# Mutating a minibinder against a Vibrio phage tail assembly protein

The target is a phage tail assembly protein from Vibrio, possibly a single domain of it.

Target sequence: MSETQKFKTEEKIRLAFPYEHNGEQITELVMRRPKVRDQIKLKGKCGTAHQPKVKQGSKEFYDNFDRDVEMFSMLCDVPVDLFYAMDNGDYTKCSSAYMELSQPCSVTTSET

Starting binder sequence: SIYFYMFERLKRIFQKSRSRKIRRAIRRADRLIDEMKAVAASDKYKSDDARDAAYMALMMQFNRNLYILMKAAKALQ

Predicted starting complex, target first:
């Protein structure tokens, strides 16, 4: 049996600064692994990664936060407002989780 | 993007690292940023979809190298 301890289908993210939504405190997010369907939806909403929905030039591809927020909202099943109000430290945890979940199943055998 | 910001911070943390694995990951990530900029600026692609596919492939490679650095940084904590 092959051990796949790095093969996760979701990742929990504990928020240092909980978000209040409709009188409830959201203290933790559960981000699911992205699918091809998620990428297609994202492209439809926000445009391509190299050229954000409002293209100003190639150098602006570094400011694709709205695309990232839409993906995180979709994967965590929470409103985009949560991410716009989120502490930068907690947002970094979300970015880390997305990178973890987006890795190939055999990341230790990845090429350079 | 937050990923490029995270990379610059991680690069500072490991600026003096003697680890071959870490130094290789930094070099590859730097190269991939340059390649992504070139793809974004290129007019050789037949469509925005073709350009996006090439850009996303590079971003995935960049993220793999960033992940190596993030794991190493977590081990220091």

All structures and binding outcomes here are computed predictions, untested by experiment.

## Round 1: serine 1 to valine, alanine 40 to isoleucine, alanine 41 to leucine

These mutations add hydrophobic bulk at the binder's N-terminus and in helix 2. The starting design, our parent sequence, has no reliable placement on the target, so the old residues have no assignable partners.

For this variant, predicted affinity relative to the parent sequence falls. Its placement is also uncertain, leaving no structural explanation, and it is dropped.

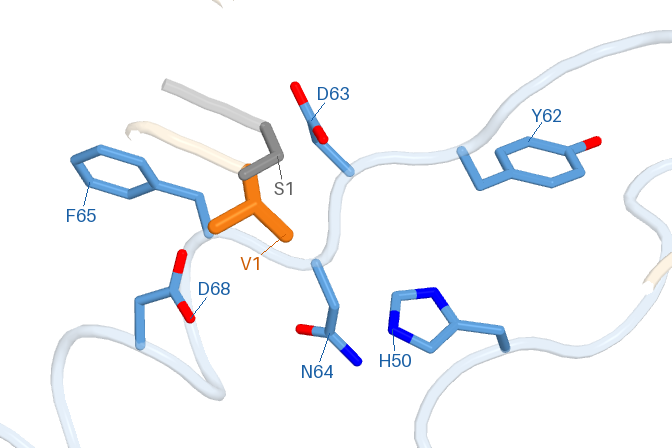
Serine 1 to valine, with the old side chain in gray, the new one in orange, and target residues including Asn64 and Asp68 in blue. In every panel, a dashed line is a polar contact in that particular model; the discussion ignores those that don't recur across predictions.

## Round 2: leucine 66 to glutamate

Leu66, in binder helix 3, has no known partner yet. As far as binding goes, this mutation is predicted to be detrimental. The complex remains poorly defined, so we can only speculate that a charge suits this hydrophobic position badly. Leucine stays.

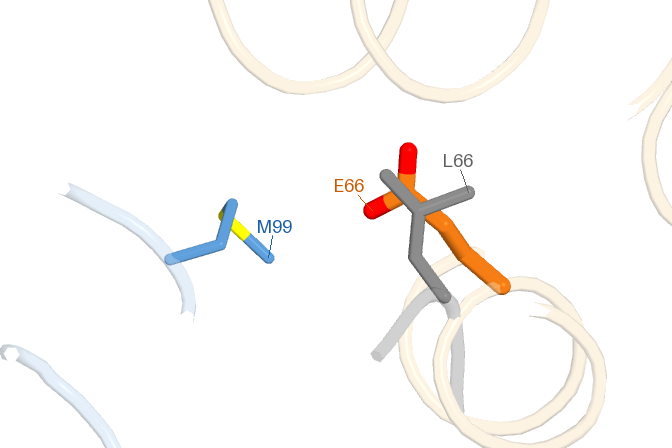
Leucine 66 to glutamate, shown with target Met99.

## Round 3: serine 1 to alanine, isoleucine 2 to leucine, methionine 36 to arginine

Two small changes at the binder's N-terminus accompany a new charge in helix 2, all at positions without established contacts. Modelled with the target, the variant is seemingly a weaker binder. No trustworthy arrangement emerges to explain why, and the parent sequence stands.

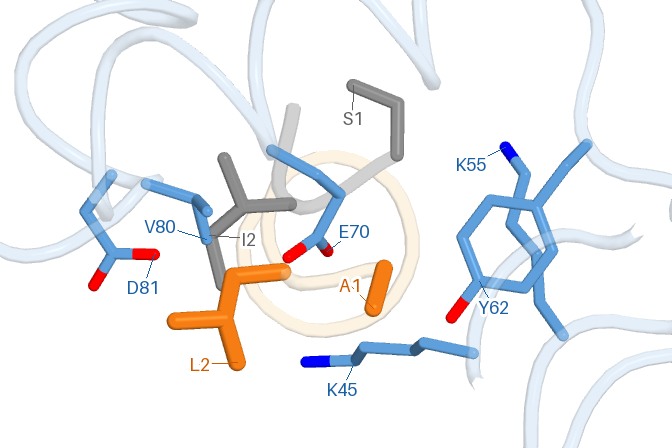
Isoleucine 2 to leucine and serine 1 to alanine, with the old binder overlaid on the new pose and target residues including Lys45, Tyr62 and Glu70.

## Round 4: isoleucine 2 to methionine, phenylalanine 4 to valine, leucine 66 to lysine

Binder helix 1 loses an aromatic ring and helix 3 gains a positive charge. The old residues' partners are again unknown. The changes seem to hurt predicted binding, and are discarded. With the binder still unsettled on the target, we cannot apportion blame.

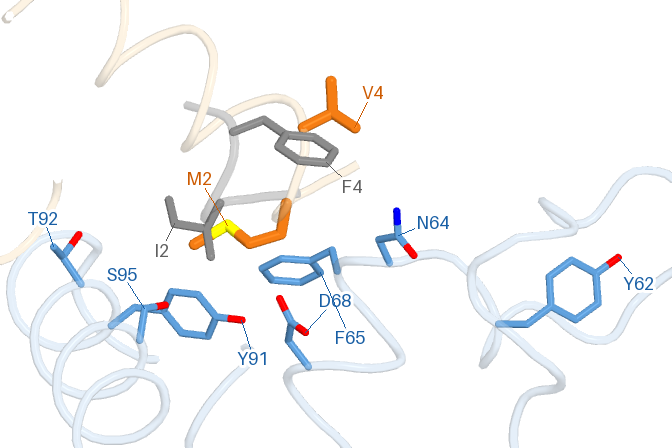
Isoleucine 2 to methionine and phenylalanine 4 to valine, with target residues including Tyr62, Phe65 and Tyr91.

## Round 5: arginine 24 to lysine, aspartate 52 to asparagine, arginine 64 to alanine

The binder keeps its charge at position 24 in helix 2 and loses two opposite charges in helix 3. None of these residues has a dependable contact. Predicted affinity drops, and the model again offers no clear interface to interpret. We keep the starting design.

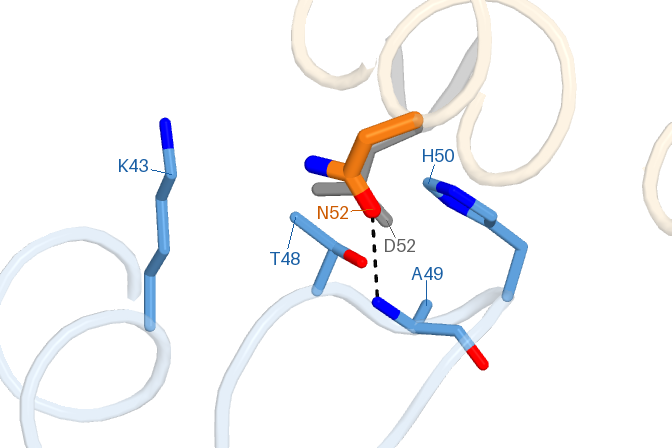
Aspartate 52 to asparagine, with target Lys43, Thr48, Ala49 and His50.

## Round 6: isoleucine 2 to phenylalanine, tyrosine 3 to leucine, tyrosine 5 to valine

All three positions lie early in binder helix 1, so far without defined partners. Together, the mutations are predicted to be beneficial, and the variant becomes the parent sequence.

The binder now has a credible position. Phe2 rests against target Phe65, Tyr91, Thr92 and Ser95, while its backbone hydrogen-bonds to target Asp68. Leu3 only grazes target Ser95 and Met99, and Val5 brushes target Phe65. Plausibly, the new ring anchors the helix in a partly aromatic pocket while its smaller neighbours allow a closer approach, but this round cannot separate those effects.

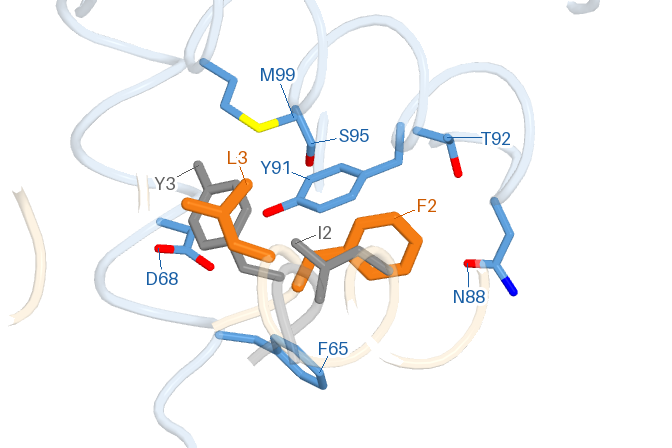
Isoleucine 2 to phenylalanine and tyrosine 3 to leucine, with target residues including Phe65, Tyr91, Ser95 and Met99.

## Round 7: phenylalanine 4 to tyrosine, leucine 66 to isoleucine, lysine 74 to leucine

Binder Phe4 lies against target Phe61, Leu66 touches target Met99, and Lys74, in helix 3, forms a salt bridge with target Glu100.

In the model, the variant is seemingly a much weaker binder, and it is rejected. The defined binding mode disappears. Leucine cannot sustain the salt bridge, and tyrosine's hydroxyl may fit poorly at an aromatic contact, but any of the three mutations could be responsible.

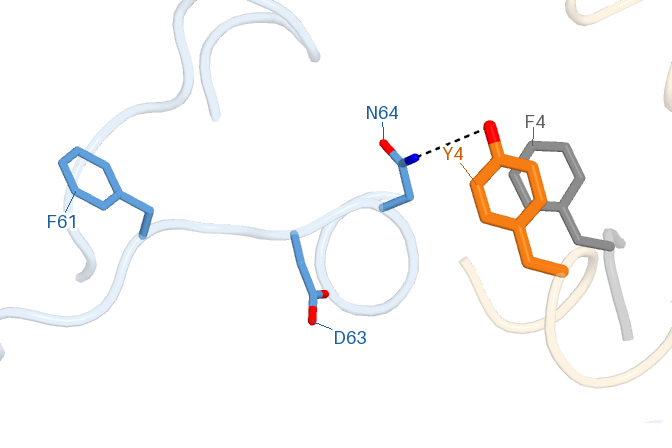
Phenylalanine 4 to tyrosine, with target Phe61, Asp63 and Asn64.

## Round 8: phenylalanine 2 to leucine, arginine 51 to asparagine, tyrosine 55 to histidine

Binder Phe2 occupies the pocket beside target Phe65 and Tyr91. In helix 3, Arg51 leans on and hydrogen-bonds to target His50, while Tyr55 covers target Ala49, His50 and Phe61.

These changes seem to hurt predicted binding badly, and the binder can no longer be placed reliably. Every replacement is smaller, so two separate patches probably lose packing at once. The parent sequence is retained.

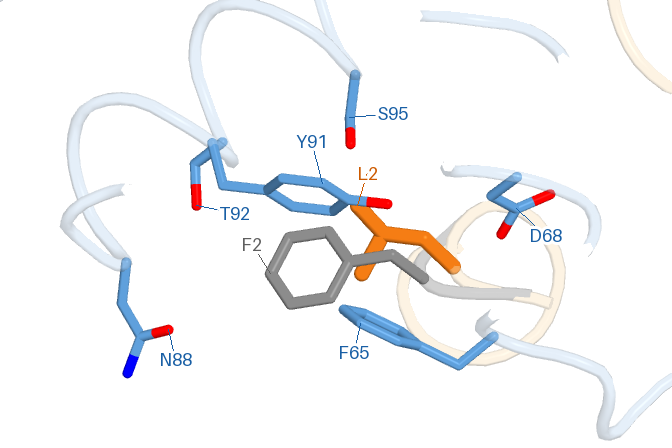
Phenylalanine 2 to leucine, with target residues including Phe65, Asp68, Tyr91 and Ser95.

## Round 9: leucine 66 to arginine, methionine 70 to asparagine

Both residues of binder helix 3 contact target Met99, and Met70 also reaches target Ser96. For this variant, computed affinity falls sharply, so neither mutation is kept.

No stable placement survives. Methionine offers a largely nonpolar surface, and burying charged or polar groups against it probably costs hydration with little in return.

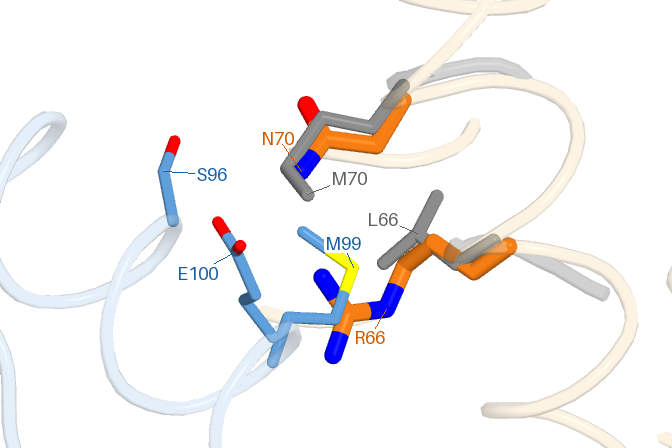
Methionine 70 to asparagine and leucine 66 to arginine, overlaid on the earlier design's pose, with target Ser96, Met99 and Glu100.

## Round 10: arginine 64 to glutamine

Arg64, in binder helix 3, sits against target Pro104. For binding, this mutation is predicted to be beneficial, and it enters the parent sequence.

Gln64 keeps the proline contact, and binder Asp52 gains a salt bridge with target Lys43. Proline offers no partner for a charge, so a shorter, neutral side chain may let the helix settle better. Because the mutation comes alone, it can take the credit.

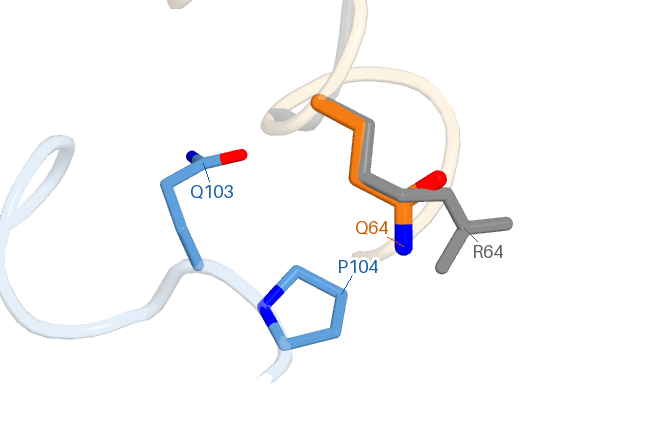
Arginine 64 to glutamine, with target Gln103 and Pro104.

## Round 11: methionine 6 to arginine, asparagine 63 to glutamine, tyrosine 67 to leucine

Met6, in binder helix 1, contacts target Ser95, Ser96 and Met99. In helix 3, Asn63 touches target Met99, and Tyr67 spans target Met99, Glu100 and Gln103.

Modelled in complex, the variant seemingly binds more weakly and is set aside. Arg6 hydrogen-bonds to target Ser96, and Gln63 and Leu67 keep their predecessors' partners. However, binder Phe2 and Arg9 both lose touch with target Thr92, suggesting an unfavorable shift of helix 1.

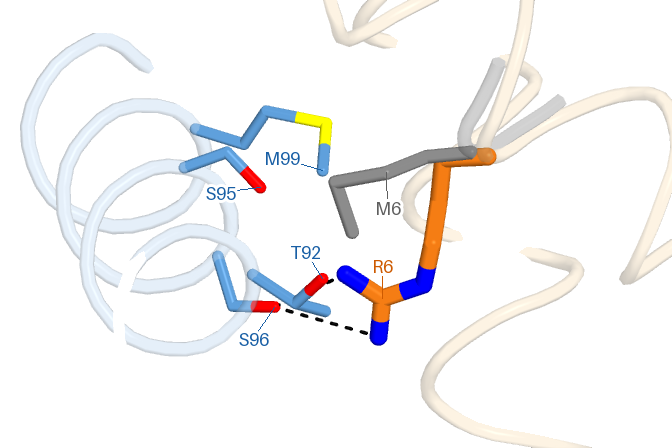
Methionine 6 to arginine, with target Thr92, Ser95, Ser96 and Met99.

## Round 12: asparagine 63 to glutamine

This mutation alone lengthens the binder side chain beside target Met99 by one methylene. It seems to hurt predicted binding, so asparagine stays.

Gln63 only skims target Tyr98, Met99, Ser102 and Gln103. Binder Tyr67 gains a hydrogen bond to target Glu100, but Phe2 trades packing on target Phe65, Tyr91 and Thr92 for Asp68 and Phe72. The longer amide may unseat the helices, which could also account for part of the previous round's loss.

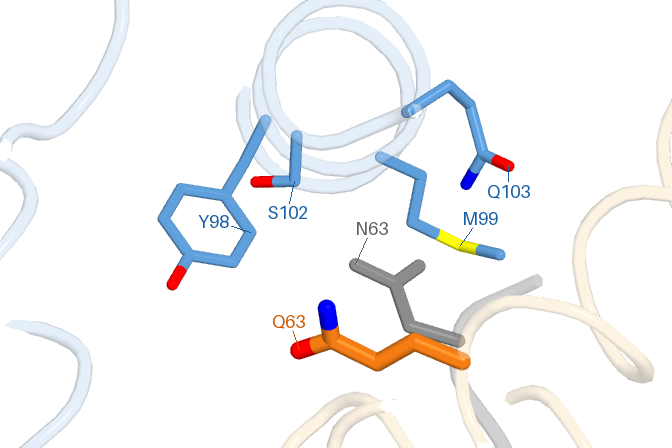
Asparagine 63 to glutamine, with target Tyr98, Met99, Ser102 and Gln103.

## Round 13: methionine 6 to arginine, arginine 51 to glutamine

Binder Met6 still lies across target Ser95, Ser96 and Met99, and Arg51 rests on target His50. With this pair, predicted affinity rises, and both mutations are carried forward.

Arg6 packs against target Thr92 and hydrogen-bonds to its backbone and to target Ser95 and Ser96, while binder Arg9 loses its bond to that threonine. Gln51 keeps the packing on target His50 and adds a hydrogen bond. Nearby, binder Asp52 bonds to that histidine's backbone, and Met56 meets target Ala49.

Arginine's several donors plausibly suit this hydroxyl-rich patch. Yet Arg6 also appeared in round 11, so its value may depend on its companions, and neither mutation here is isolated.

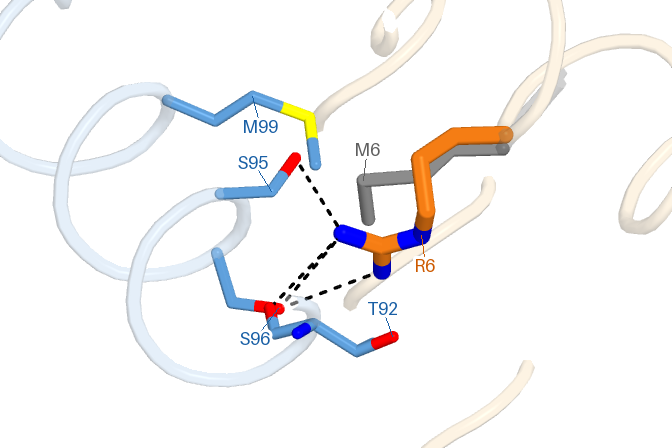
Methionine 6 to arginine, beside target Thr92, Ser95, Ser96 and Met99.

## Round 14: leucine 10 to tyrosine, glutamine 15 to lysine, leucine 66 to valine

Neither Leu10 in binder helix 1 nor Gln15 in the following loop makes lasting contact with the target. Leu66 touches target Met99. The combination is predicted to benefit binding and becomes the parent sequence.

Tyr10 and Lys15 also lack steady partners, while Val66 keeps the methionine contact. Binder Phe2 gains target Asp68, Phe72 and Tyr98 and leaves Tyr91. Binder Arg6 loses its packing on target Thr92, and Asp52 its backbone bond to target His50. The smaller valine may let the helices reseat, although indirect effects of the other mutations are equally possible.

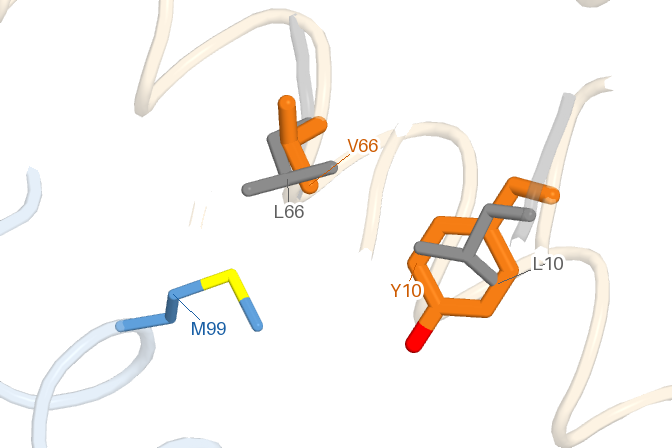
Leucine 66 to valine and leucine 10 to tyrosine, shown with target Met99.

## Round 15: phenylalanine 4 to tyrosine, lysine 37 to isoleucine, glutamine 64 to glutamate

Binder Phe4 now contacts target Tyr62, Lys37 in helix 2 lies along target Phe61, and Gln64 touches target Pro104. The modelled variant is seemingly a far weaker binder and is abandoned.

Its position on the target becomes uncertain. Isoleucine lacks lysine's reach, and glutamate returns a charge to the proline contact. Tyr4 also featured in round 7's collapse, which makes it suspect without proving it responsible.

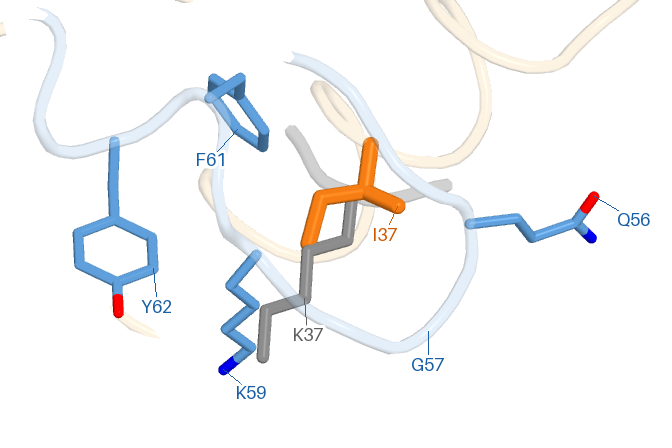
Lysine 37 to isoleucine, with target residues including Lys59, Phe61 and Tyr62.

## Round 16: serine 1 to tyrosine, leucine 3 to phenylalanine, aspartate 52 to glutamate

Binder Ser1 hydrogen-bonds to target Asp68 and, backbone to backbone, to target Asn64. Leu3 contacts target Met99, while Asp52 rests on target Thr48 and bonds to the backbone of target Ala49. The changes seem to hurt predicted binding severely, and the parent sequence stands.

Tyr1 spreads over target Tyr62 through Phe65, with a backbone bond to Asp68, but loses the bond to Asn64. Phe3 adds target Tyr98, and binder Glu52 and Asp48 both bond to target His50. Meanwhile, binder Val5, Met56 and Asn63 lose target Phe65, Ala49 and Ser102, respectively. The larger side chains may prop the interface apart: new contacts need not mean a better fit.

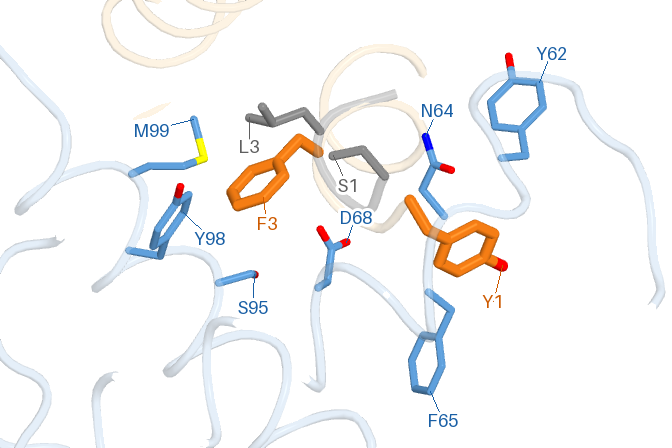
Serine 1 to tyrosine and leucine 3 to phenylalanine, with target residues including Tyr62, Asn64, Tyr98 and Met99.

## Round 17: phenylalanine 4 to histidine, valine 5 to isoleucine, aspartate 49 to glutamate

Binder Phe4 and Val5 sit against target Tyr62 and Phe65, respectively, and Asp49 in helix 3 pairs with target Lys43. For this variant, predicted affinity falls steeply, and the mutations are discarded.

The binder loses its defined placement. Histidine makes an aromatic contact more polar, while the other mutations each add a carbon where spacing may be tight. Their effects cannot be separated.

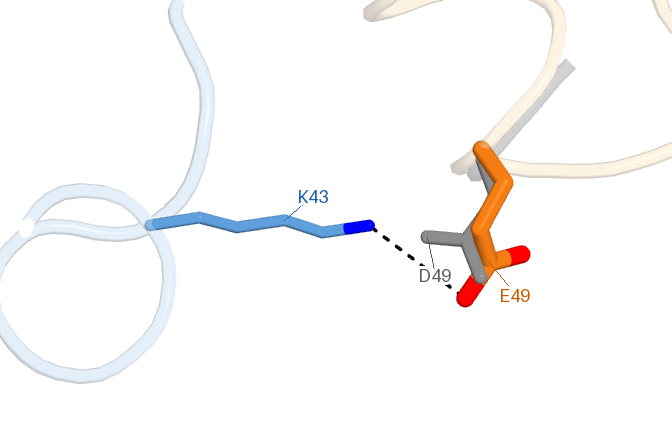
Aspartate 49 to glutamate, with target Lys43.

## What the target wants from a binder

The best design comes from round 14 and carries the mutations of rounds 6, 10, 13 and 14. It has a confidently modelled interface and is predicted to bind far better than the starting design.

Final binder sequence: SFLFVRFERYKRIFKKSRSRKIRRAIRRADRLIDEMKAVAASDKYKSDDAQDAAYMALMMQFNQNVYILMKAAKALQ

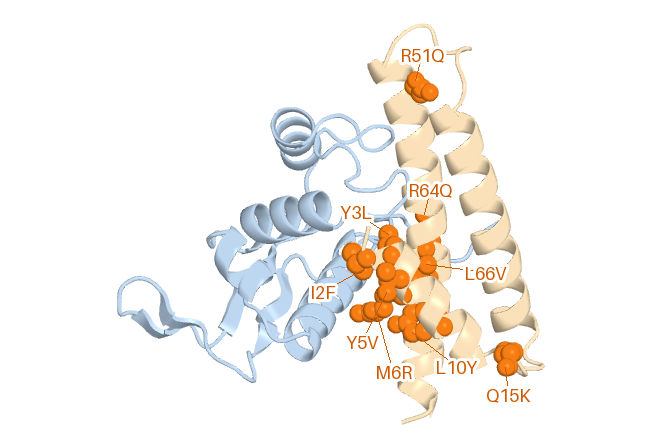
The whole final complex, with the target in pale blue, the binder in pale orange, and side chains that differ from the start as orange spheres.

In binder helix 1, the predictions favor a small, polar Ser1 by target Asp68, and an aromatic Phe2 against target Phe72, Tyr98 and Met99. Hydrophobic Leu3, Phe4 and Val5 cover target Met99, Tyr62 and Phe65, while Arg6 donates hydrogen bonds around target Ser95 and Ser96.

In binder helix 3, they favor nonpolar packing on target Met99 from Val66, Tyr67 and Met70, flanked by a short Asn63 bonding to target Ser102 and Gln103 and a neutral Gln64 on target Pro104. Gln51, Asp52, Tyr55 and Met56 hold the target's Thr48 to His50 loop. Salt bridges join binder Asp49 to target Lys43 and binder Lys71 to target Glu100.

The predictions argue against a charge at binder position 66 or glutamine at 63. More tentatively, because these mutations came in groups, they discourage replacing Phe2 or Phe4, shrinking Tyr55, making position 70 polar, or crowding the N-terminus with further rings.